# Nanobody design against a Eubacteriales head decoration protein

Target, head decoration protein from Eubacteriales: MSLNSSIKHYSDKLIYDSSHEIDAGVFTVTLPTESKAAGTVKRGQIIYFDTTKKEYVLKKGDDGVAAVIAAEDTSYAEDDTEVAVQSYISGTFRESECISDGKLEADDIDTLRIRNIYLK

Starting nanobody, numbered sequentially along the chain: EVQLVESGGGLVQAGDSLRLSCTASGRALSLATVAWFRQAPGKEREFVSVIDWLTDKTDYADSVRGRFSISADSAKNTVYLQMNSLKPEDTAVYYCAVNYKLSPVLLYSRSDYDHWGQGTQVTVSS

The two are predicted to dock like this:
């Protein structure tokens, strides 16, 4: 086992390796309006794009396409309607460390792969 | 690996219309940012139009706004550029380009795009 492998496992469970360019951007995520509560978008959370509402969201629903992965924990207050989330737009990440709305489906993995987001 | 092939170029007269196609193989375009650029002889490659396929956002260079329209067909893995009211100054080699990384904003620079087609010639005679 290389030192690099041990450090990666201990210090960053989400990033699998650097075989692909790791890049990020800031995405405004729309929060649910029905059951408002304070919370946190966790590092590794899959963020979906709702193709009907044209919003980034945390729940896949019927129209959500897996889009990006939250790069850091971002907290929001009970009355927030949206939150700005630093998110990975490319890289290679450990699937077991991703947080999804329910089971990660094959189509989610495929849409992320098309965008240079590789889950291993 | 993605390969882009432009088609639909040709010789037309001023005022005519032409429809360009950019078809990808090896990788779907349906979740990517796709742009058209053009290069006239002796000039640098310049932005023409962009579509973010996921968000449906589009934009155009001022010189073509109102005359050109970008659209997409996921079933054919193809992006189109409809060029109406063509002028001699539209004469150029037209290139399509793709960036698969999602961006919160539209991408206008050549350096934003990693994959390019070989181009298709459009010539507009007066």
């Amino acid at each position: 086992m290389s030192l690099n492998s041990s450090i990666k496992h201990y210090s960053d469970k989400l990033i699998y390796d650097s075989s692909h360019e790791i890049d990020a951007g800031v995405f405004t995520v729309t929060l649910p309006t029905e059951s408002k509560a304070a919370g946190t978008v966790k590092r590794g959370q899959i963020i979906y794009f709702d193709t009907t509402k044209k919003e980034y969201v945390l729940k896949k629903g019927d129209d959500g396409v897996a889009a990006v992965i939250a790069a850091e924990d971002t907290s929001y207050a009970e009355d927030d309607t949206e939150v700005a989330v630093q998110s990975y737009i490319s890289g290679t990440f450990r699937e077991s460390e991703c947080i999804s709305d329910g089971k990660l489906e094959a189509d989610d993995i495929d849409t992320l792969r098309i965008r240079n987001i590789y889950l291993k | 690996e993605v390969q882009l092939v432009e088609s639909g170029g040709g010789l037309v007269q001023a005022g005519d219309s032409l429809r360009l196609s950019c078809t990808a193989s090896g990788r779907a375009l349906s979740l990517a940012t796709v742009a058209w650029f053009r290069q006239a002889p002796g000039k640098e490659r310049e932005f023409v139009s962009v579509i973010d396929w996921l968000t449906d956002k589009t934009d155009y260079a001022d010189s073509v706004r109102g005359r050109f329209s970008i659209s997409a067909d996921s079933a054919k893995n193809t992006v189109y550029l409809q060029m109406n009211s063509l002028k001699p100054e539209d004469t150029a080699v037209y290139y399509c380009a793709v960036n698969y990384k999602l961006s919160p904003v539209l991408l206008y620079s050549r350096s934003d795009y990693d994959h390019w087609g070989q181009g298709t010639q459009v010539t507009v005679s007066s």

All structures here were computed, and each mutation's effect was inferred from the modelled interface rather than measured.

## The loops around target Arg115

Step 1 made Leu31Trp in the binder's CDR1 and Leu102Pro in CDR3. Leu31 had packed against target Thr111 and Arg115, with a backbone hydrogen bond to Arg115, while Leu102 lay against target Phe27, Tyr56, Ala67, Val68 and Arg115. Relative to the starting design, the pair was predicted to bind far better, and it became the running best.

Trp31 kept the leucine's contacts and added target Val65 and Ile114. Pro102 sat against target Val68, Ile89 and Arg115, and binder Lys101 gained contact with target Asn116. Proline may have stiffened CDR3 in a favorable shape, though neither mutation was tested alone.

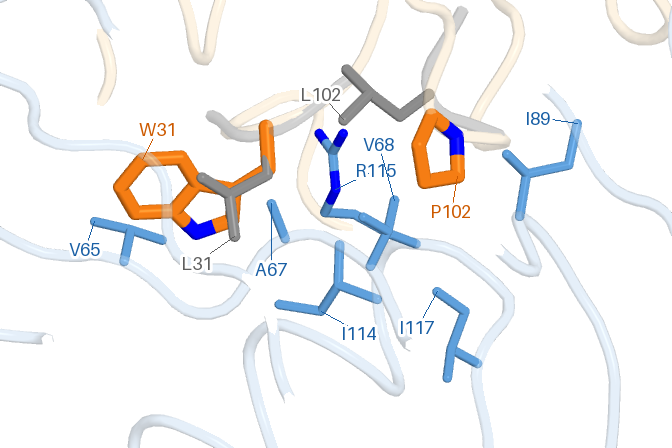
Leu102Pro and Leu31Trp near target Val65, Val68, Ile89 and Arg115, with old side chains gray, new ones orange and target residues blue. In every panel, a dashed line is a polar contact in that particular model; the text follows the consensus of the predictions, so the two can differ.

Step 2 tried Pro104Tyr in CDR3, where the proline rested on target Val26 and Phe27. With it in place, predicted binding was far weaker than for the running best. The complex could not be modelled reliably. Tyrosine may have been too large for this site, or the loop may have needed proline's constrained backbone.

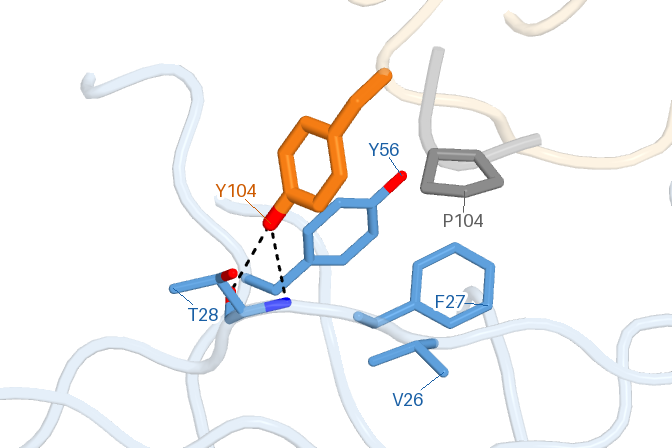
Pro104Tyr beside target Val26, Phe27, Thr28 and Tyr56.

Step 3 combined Leu54Arg, Tyr100Leu and Pro102Thr. Leu54 in CDR2 had packed on target Phe49 and Val65, Tyr100 had grazed target Ile114, Arg115 and Asn116, and Pro102 had met target Val68, Ile89 and Arg115. Following these mutations, the target was expected to be bound far worse. No dependable pose emerged. A charge on a hydrophobic patch and loss of the proline were both plausible causes.

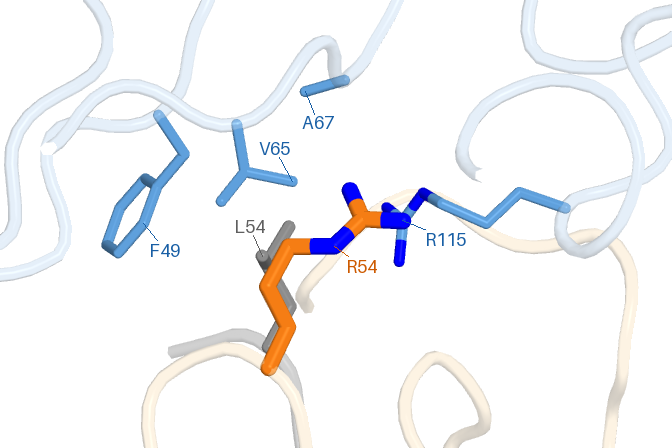
Leu54Arg, overlaid on the earlier design's pose, near target Phe49, Val65, Ala67 and Arg115.

Step 4 made Ser30Pro at a CDR1 residue that only brushed target Ile114. It rendered the binder about equally potent in the prediction and was not kept. Pro30 was just as peripheral, which probably explained the indifference, although binder Tyr100 settled against target Ile114.

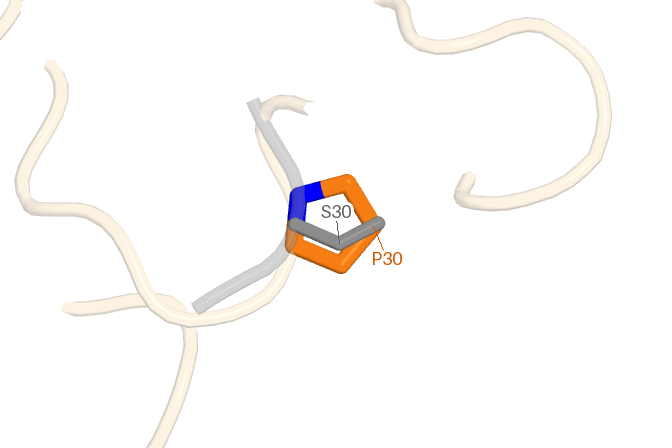
Ser30Pro, with no target residue close enough to be drawn.

Step 5 introduced Trp31Tyr, Leu54Phe and Pro102Tyr. Trp31 had covered target Val65, Thr111, Ile114 and Arg115, Leu54 target Phe49 and Val65, and Pro102 target Val68, Ile89 and Arg115. Relative to the running best, the variant was predicted to bind far worse. Its placement was uncertain, and the larger rings at 54 and 102 may have crowded the interface.

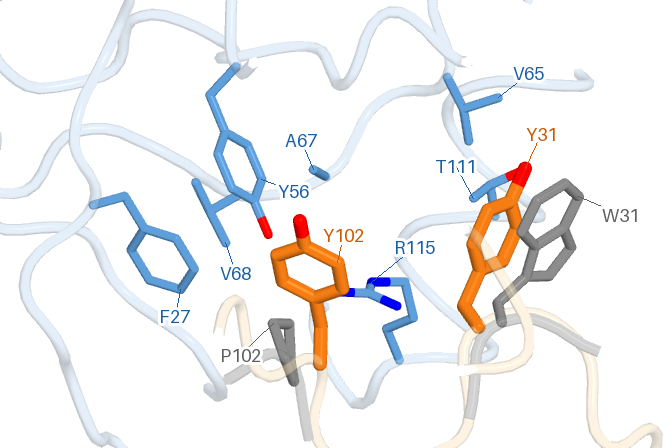
Pro102Tyr and Trp31Tyr, overlaid on the earlier design's pose, near target Phe27, Val65, Val68 and Arg115.

Step 6 joined the reversion Trp31Leu with Tyr100Trp and Tyr113Phe in CDR3. Trp31 had spanned target Val65, Thr111, Ile114 and Arg115, Tyr100 had skimmed target Ile114 through Asn116, and binder Tyr113 had no stable target contact. With these in place, modelled binding was stronger, and this became the running best.

Leu31 gave up Val65 but kept the rest, including the backbone hydrogen bond. Trp100 still touched only lightly, and Phe113 stayed off the target. Binder Arg27 and Asp56 gained packing on target Ile114 and Lys54 respectively, while binder Lys101 lost target Ile89 and Ser90. These shifts did not identify the helpful mutation, but tryptophan at 31 was evidently dispensable.

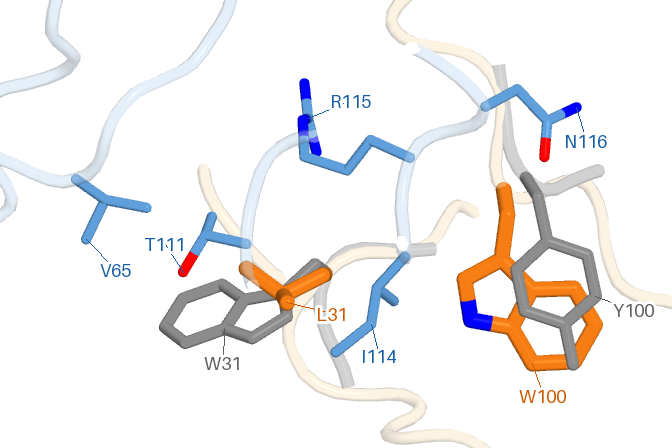
Trp31Leu and Tyr100Trp near target Val65, Thr111, Ile114, Arg115 and Asn116.

## The hydrophobic patch and its polar rim

Step 7 made Arg27Ile, Thr55Phe and Pro102Glu. Arg27 in CDR1 had packed on target Ile114 and hydrogen-bonded to its backbone and to target Asn116. Thr55 had rested on target Phe49, and Pro102 on target Val68, Ile89 and Arg115. Following the mutations, the target was expected to be bound far worse, with no trustworthy pose. Isoleucine cannot make arginine's side-chain hydrogen bonds, and glutamate would bring a charge near hydrophobic residues, so either could have contributed.

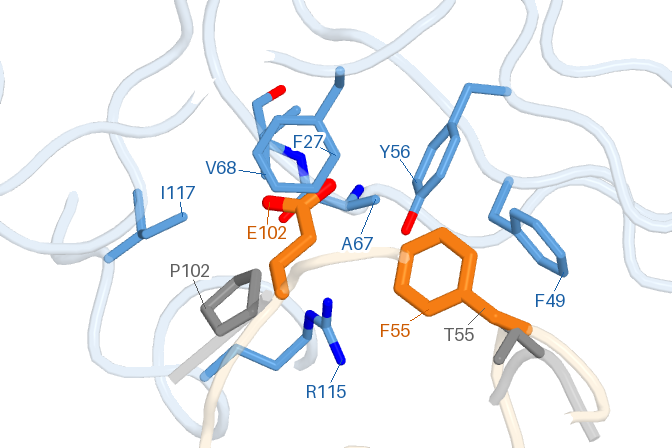
Pro102Glu and Thr55Phe, overlaid on the earlier design's pose, near target Phe27, Phe49, Val68 and Arg115.

Step 8 paired Asp56Glu with Trp100Ser. Asp56 in CDR2 had formed a salt bridge with target Lys54, and Trp100 had lightly touched target Ile114, Arg115 and Asn116. The pair rendered the binder far less potent in the prediction, and its position was unresolved. Since glutamate preserves the charge, loss of the large ring was the likelier cause, perhaps because it supported CDR3.

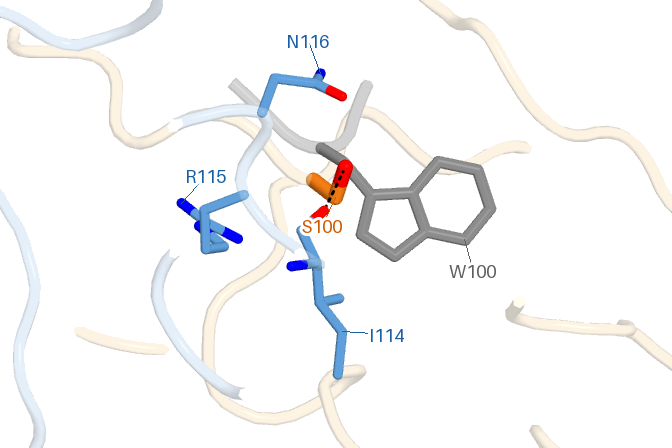
Trp100Ser beside target Ile114, Arg115 and Asn116.

Step 9 brought together Leu31Tyr, Pro102Thr and Ser103Phe. Leu31 had lain against target Thr111, Ile114 and Arg115, Pro102 against target Val68, Ile89 and Arg115, and Ser103 just within reach of target Phe27 and Tyr56. Relative to the running best, this was predicted to bind far worse. No reliable complex formed in the model, as with each earlier replacement of Pro102, although other mutations always accompanied those replacements.

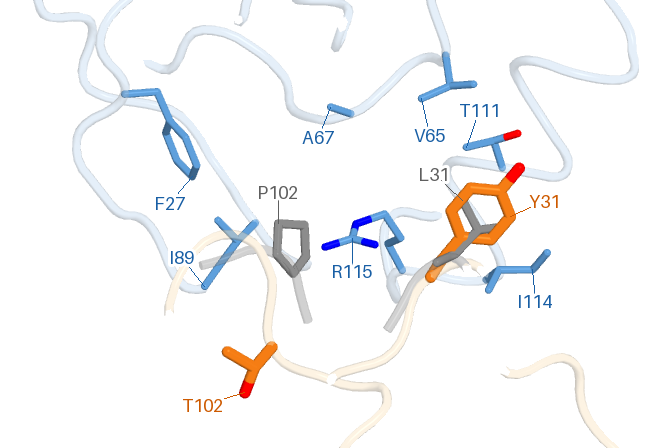
Leu31Tyr and Pro102Thr near target Val65, Ile89, Thr111, Ile114 and Arg115.

Step 10 tried Leu31Phe, Leu54Phe and Ser103Gly. Leu31 had contacted target Thr111, Ile114 and Arg115, Leu54 target Phe49 and Val65, and Ser103, faintly, target Phe27 and Tyr56. With these in place, computed binding was far weaker, and the pose was uncertain. Glycine may have loosened CDR3, or the rings may have fitted less well than the leucines.

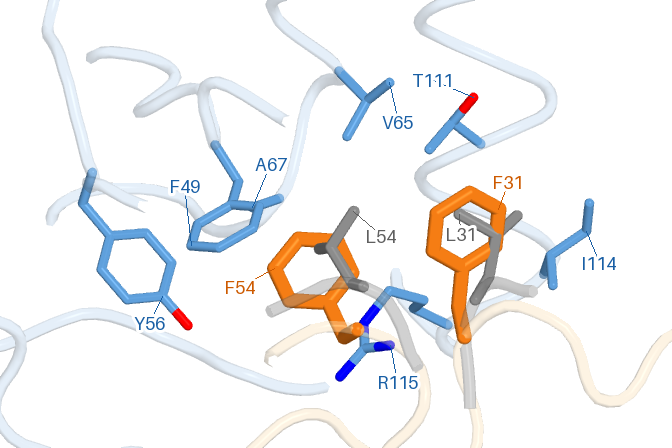
Leu31Phe and Leu54Phe near target Phe49, Val65, Thr111, Ile114 and Arg115.

## CDR3, CDR2 and the target's charged residues

Step 11 made Lys101Leu and Ser103Arg in CDR3. Lys101 had formed salt bridges with target Glu21 and Asp23 and packed on target Asn116, while Ser103 grazed target Phe27 and Tyr56. Following the pair, the target was expected to be bound far worse. The model found no convincing arrangement. Leucine cannot pair with acidic residues, a likely cost, though the bulky arginine may also have interfered.

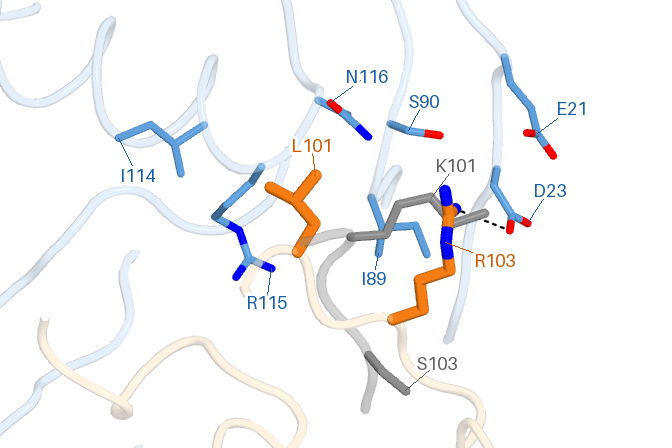
Lys101Leu and Ser103Arg near target Glu21, Asp23, Ile89, Arg115 and Asn116.

Step 12 made Asn99Thr alone, at a CDR3 position with no lasting target contact. It rendered the binder more potent in the prediction and became the running best. Thr99 also stayed off the target, but binder Lys101 shifted its packing from target Asn116 to Ile89. The benefit was presumably indirect, with the branched threonine perhaps adjusting how the loop presented its lysine.

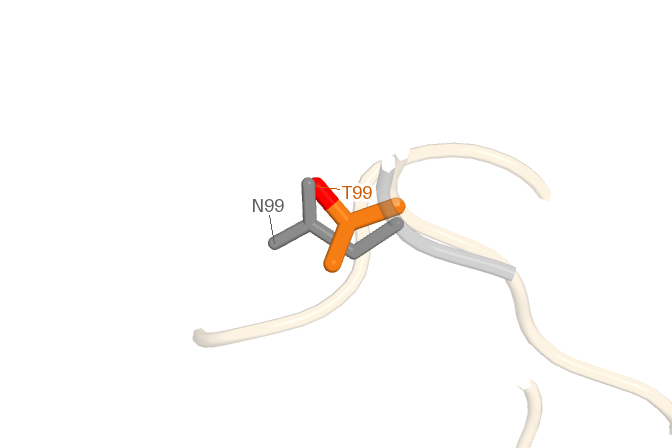
Asn99Thr, with no target residue near enough to be drawn.

Step 13 combined Ala28Gly, Leu54Phe and Thr55Glu. Ala28 in CDR1 had brushed target Ile114, Leu54 had packed on target Phe49 and Val65, and Thr55 on Phe49. Relative to the running best, the variant was predicted to bind worse.

Gly28 lost touch with the target. Phe54 added target Ala67 and Arg115, and Glu55 kept Phe49 while packing on and hydrogen-bonding to target Tyr56. These extra contacts did not explain the decline, which may have reflected a looser CDR1 or a partly buried charge.

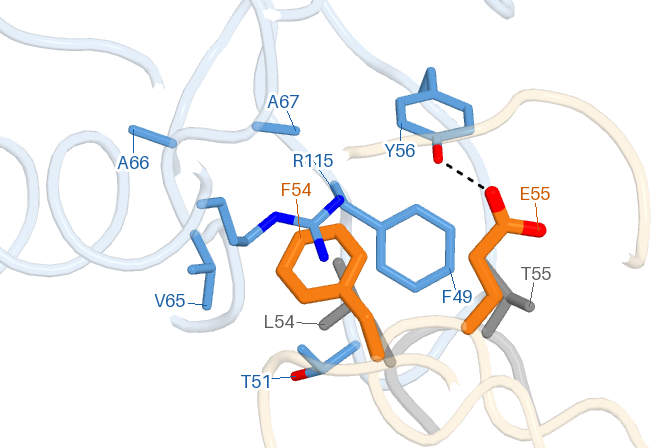
Leu54Phe and Thr55Glu near target Phe49, Tyr56, Val65, Ala67 and Arg115.

Step 14 introduced Leu54Ile, Asp56Glu and Lys101His. Leu54 had met target Phe49 and Val65, and Asp56 by now only grazed target Lys54. Lys101 had bridged to target Glu21 and Asp23 and packed on Ile89. With these mutations in place, modelled binding was far weaker.

Ile54 traded Val65 for target Arg115, and Glu56 formed a salt bridge with target Lys54. His101 packed on and hydrogen-bonded to target Asn116 but lost both acidic partners, probably because histidine is shorter and mostly neutral.

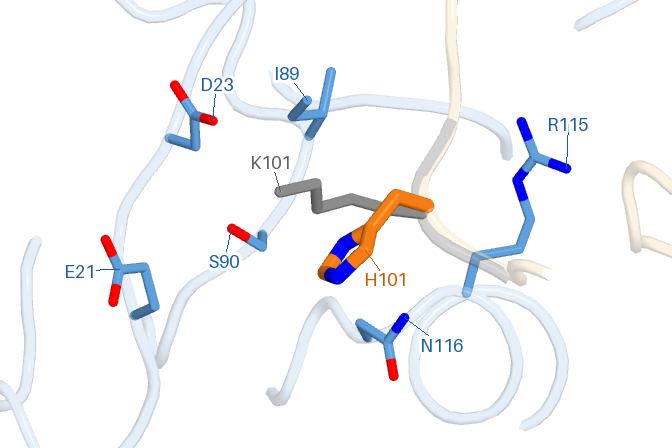
Lys101His near target Glu21, Asp23, Ile89 and Asn116.

Step 15 paired Trp100Tyr with Lys101His. Trp100 had by now packed on target Ile114, and Lys101 had engaged target Glu21, Asp23 and Ile89. Following the pair, the target was expected to be bound far worse. Tyr100 kept the Ile114 contact, while His101 again turned to target Asn116. The lost salt bridges, shared with step 14, were the likeliest cause.

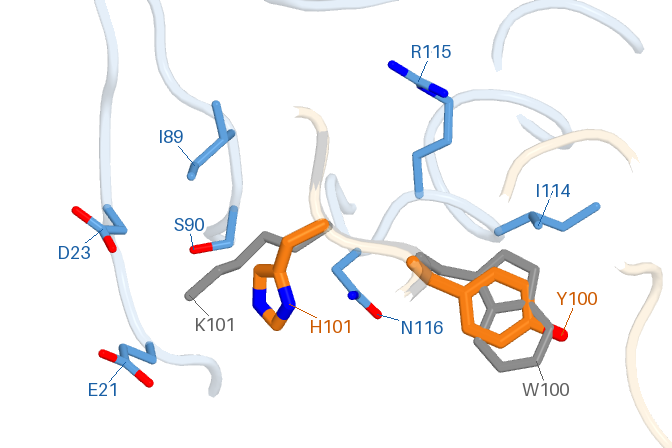
Lys101His and Trp100Tyr near target Glu21, Asp23, Ile114 and Asn116.

## CDR1 against the target's helix

Step 16 made Leu31Arg and Asp56Ser. Leu31 had packed on target Thr111, Ile114 and Arg115 and held the backbone hydrogen bond to Arg115, while Asp56 barely reached target Lys54. The pair rendered the binder less potent in the prediction. Ser56 hydrogen-bonded to target Lys54, but Arg31 touched only target Val65 and Ile114, and the backbone bond disappeared. Repulsion from target Arg115 may have contributed.

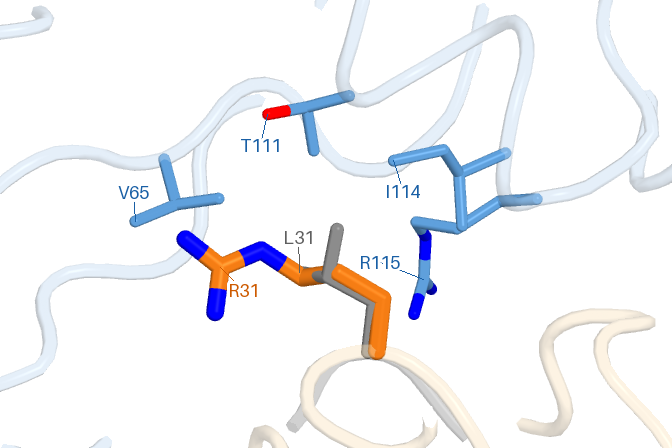
Leu31Arg near target Val65, Thr111, Ile114 and Arg115.

Step 17 tried Leu31Met with Asp56Ser, again replacing the leucine on target Thr111, Ile114 and Arg115 and the aspartate near target Lys54. Relative to the running best, it was predicted to bind worse. Met31 kept the packing and added target Val65, and Ser56 hydrogen-bonded to target Lys54. The backbone bond at 31 vanished even with a neutral side chain, so that loss or the shared Asp56Ser could explain both this step and step 16.

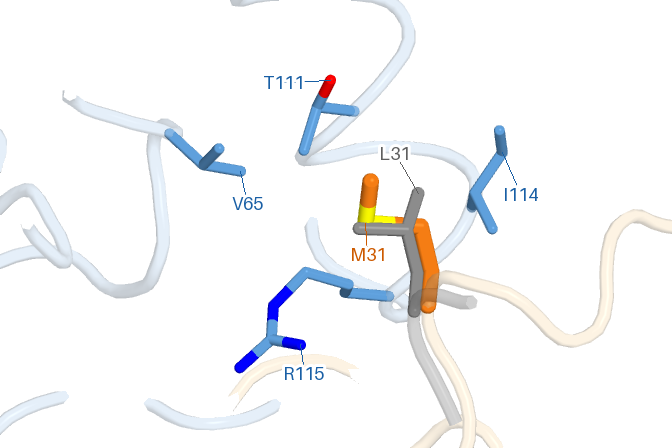
Leu31Met near target Val65, Thr111, Ile114 and Arg115.

Step 18 combined Leu31Arg and Lys101Tyr. Leu31 had sat on target Thr111, Ile114 and Arg115, and Lys101 had engaged target Glu21, Asp23 and Ile89. With both in place, computed binding was far weaker, and no pose was dependable. Disturbing the helix contact while removing the salt bridges probably left too little to orient the binder.

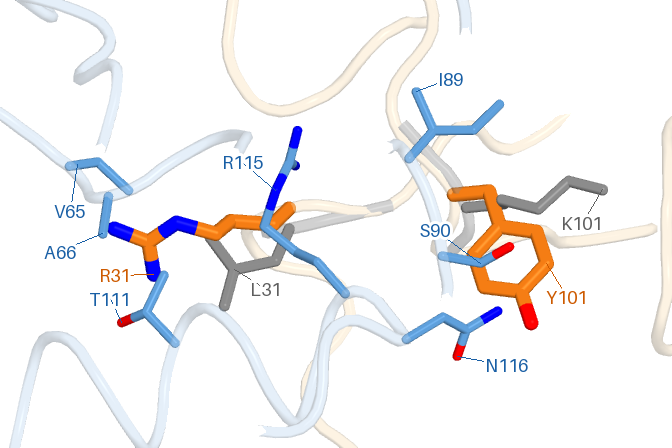
Lys101Tyr and Leu31Arg, overlaid on the earlier design's pose, near target Val65, Ile89, Thr111 and Arg115.

## What the target wants from a binder

The best design overall came from step 12 and carried Asn99Thr, Tyr100Trp, Leu102Pro and Tyr113Phe. Its interface was modelled with confidence, and it was predicted to bind far better than the start.

Final nanobody: EVQLVESGGGLVQAGDSLRLSCTASGRALSLATVAWFRQAPGKEREFVSVIDWLTDKTDYADSVRGRFSISADSAKNTVYLQMNSLKPEDTAVYYCAVTWKPSPVLLYSRSDFDHWGQGTQVTVSS

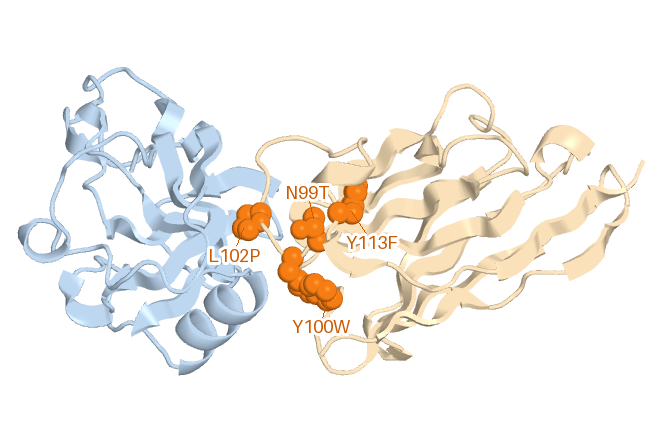
The final complex, with the target pale blue, the binder pale orange and side chains that differ from the start as orange spheres.

In CDR3, the predictions favored lysine at 101 to pair with target Glu21 and Asp23, proline at 102 against target Val68, Ile89 and Arg115, and proline at 104 on target Val26 and Phe27. They also favored a large aromatic at 100 beside target Ile114, and threonine at 99, which made no steady contact itself.

In CDR1, the favored arrangement had Arg27 hydrogen-bonding to target Ile114 and Asn116, and a hydrophobic residue at 31 that preserved the backbone bond to target Arg115, as leucine and tryptophan did. In CDR2, it had Leu54 on target Phe49 and Val65, with the small Thr55 also on Phe49.

The predictions argued against neutral residues at 101, tyrosine at 104, replacing Pro102 or Ser103, and adding charge or bulk on the hydrophobic patch. Most of this evidence came from combined mutations, so individual preferences remained tentative, and extra contacts alone did not guarantee better predicted binding.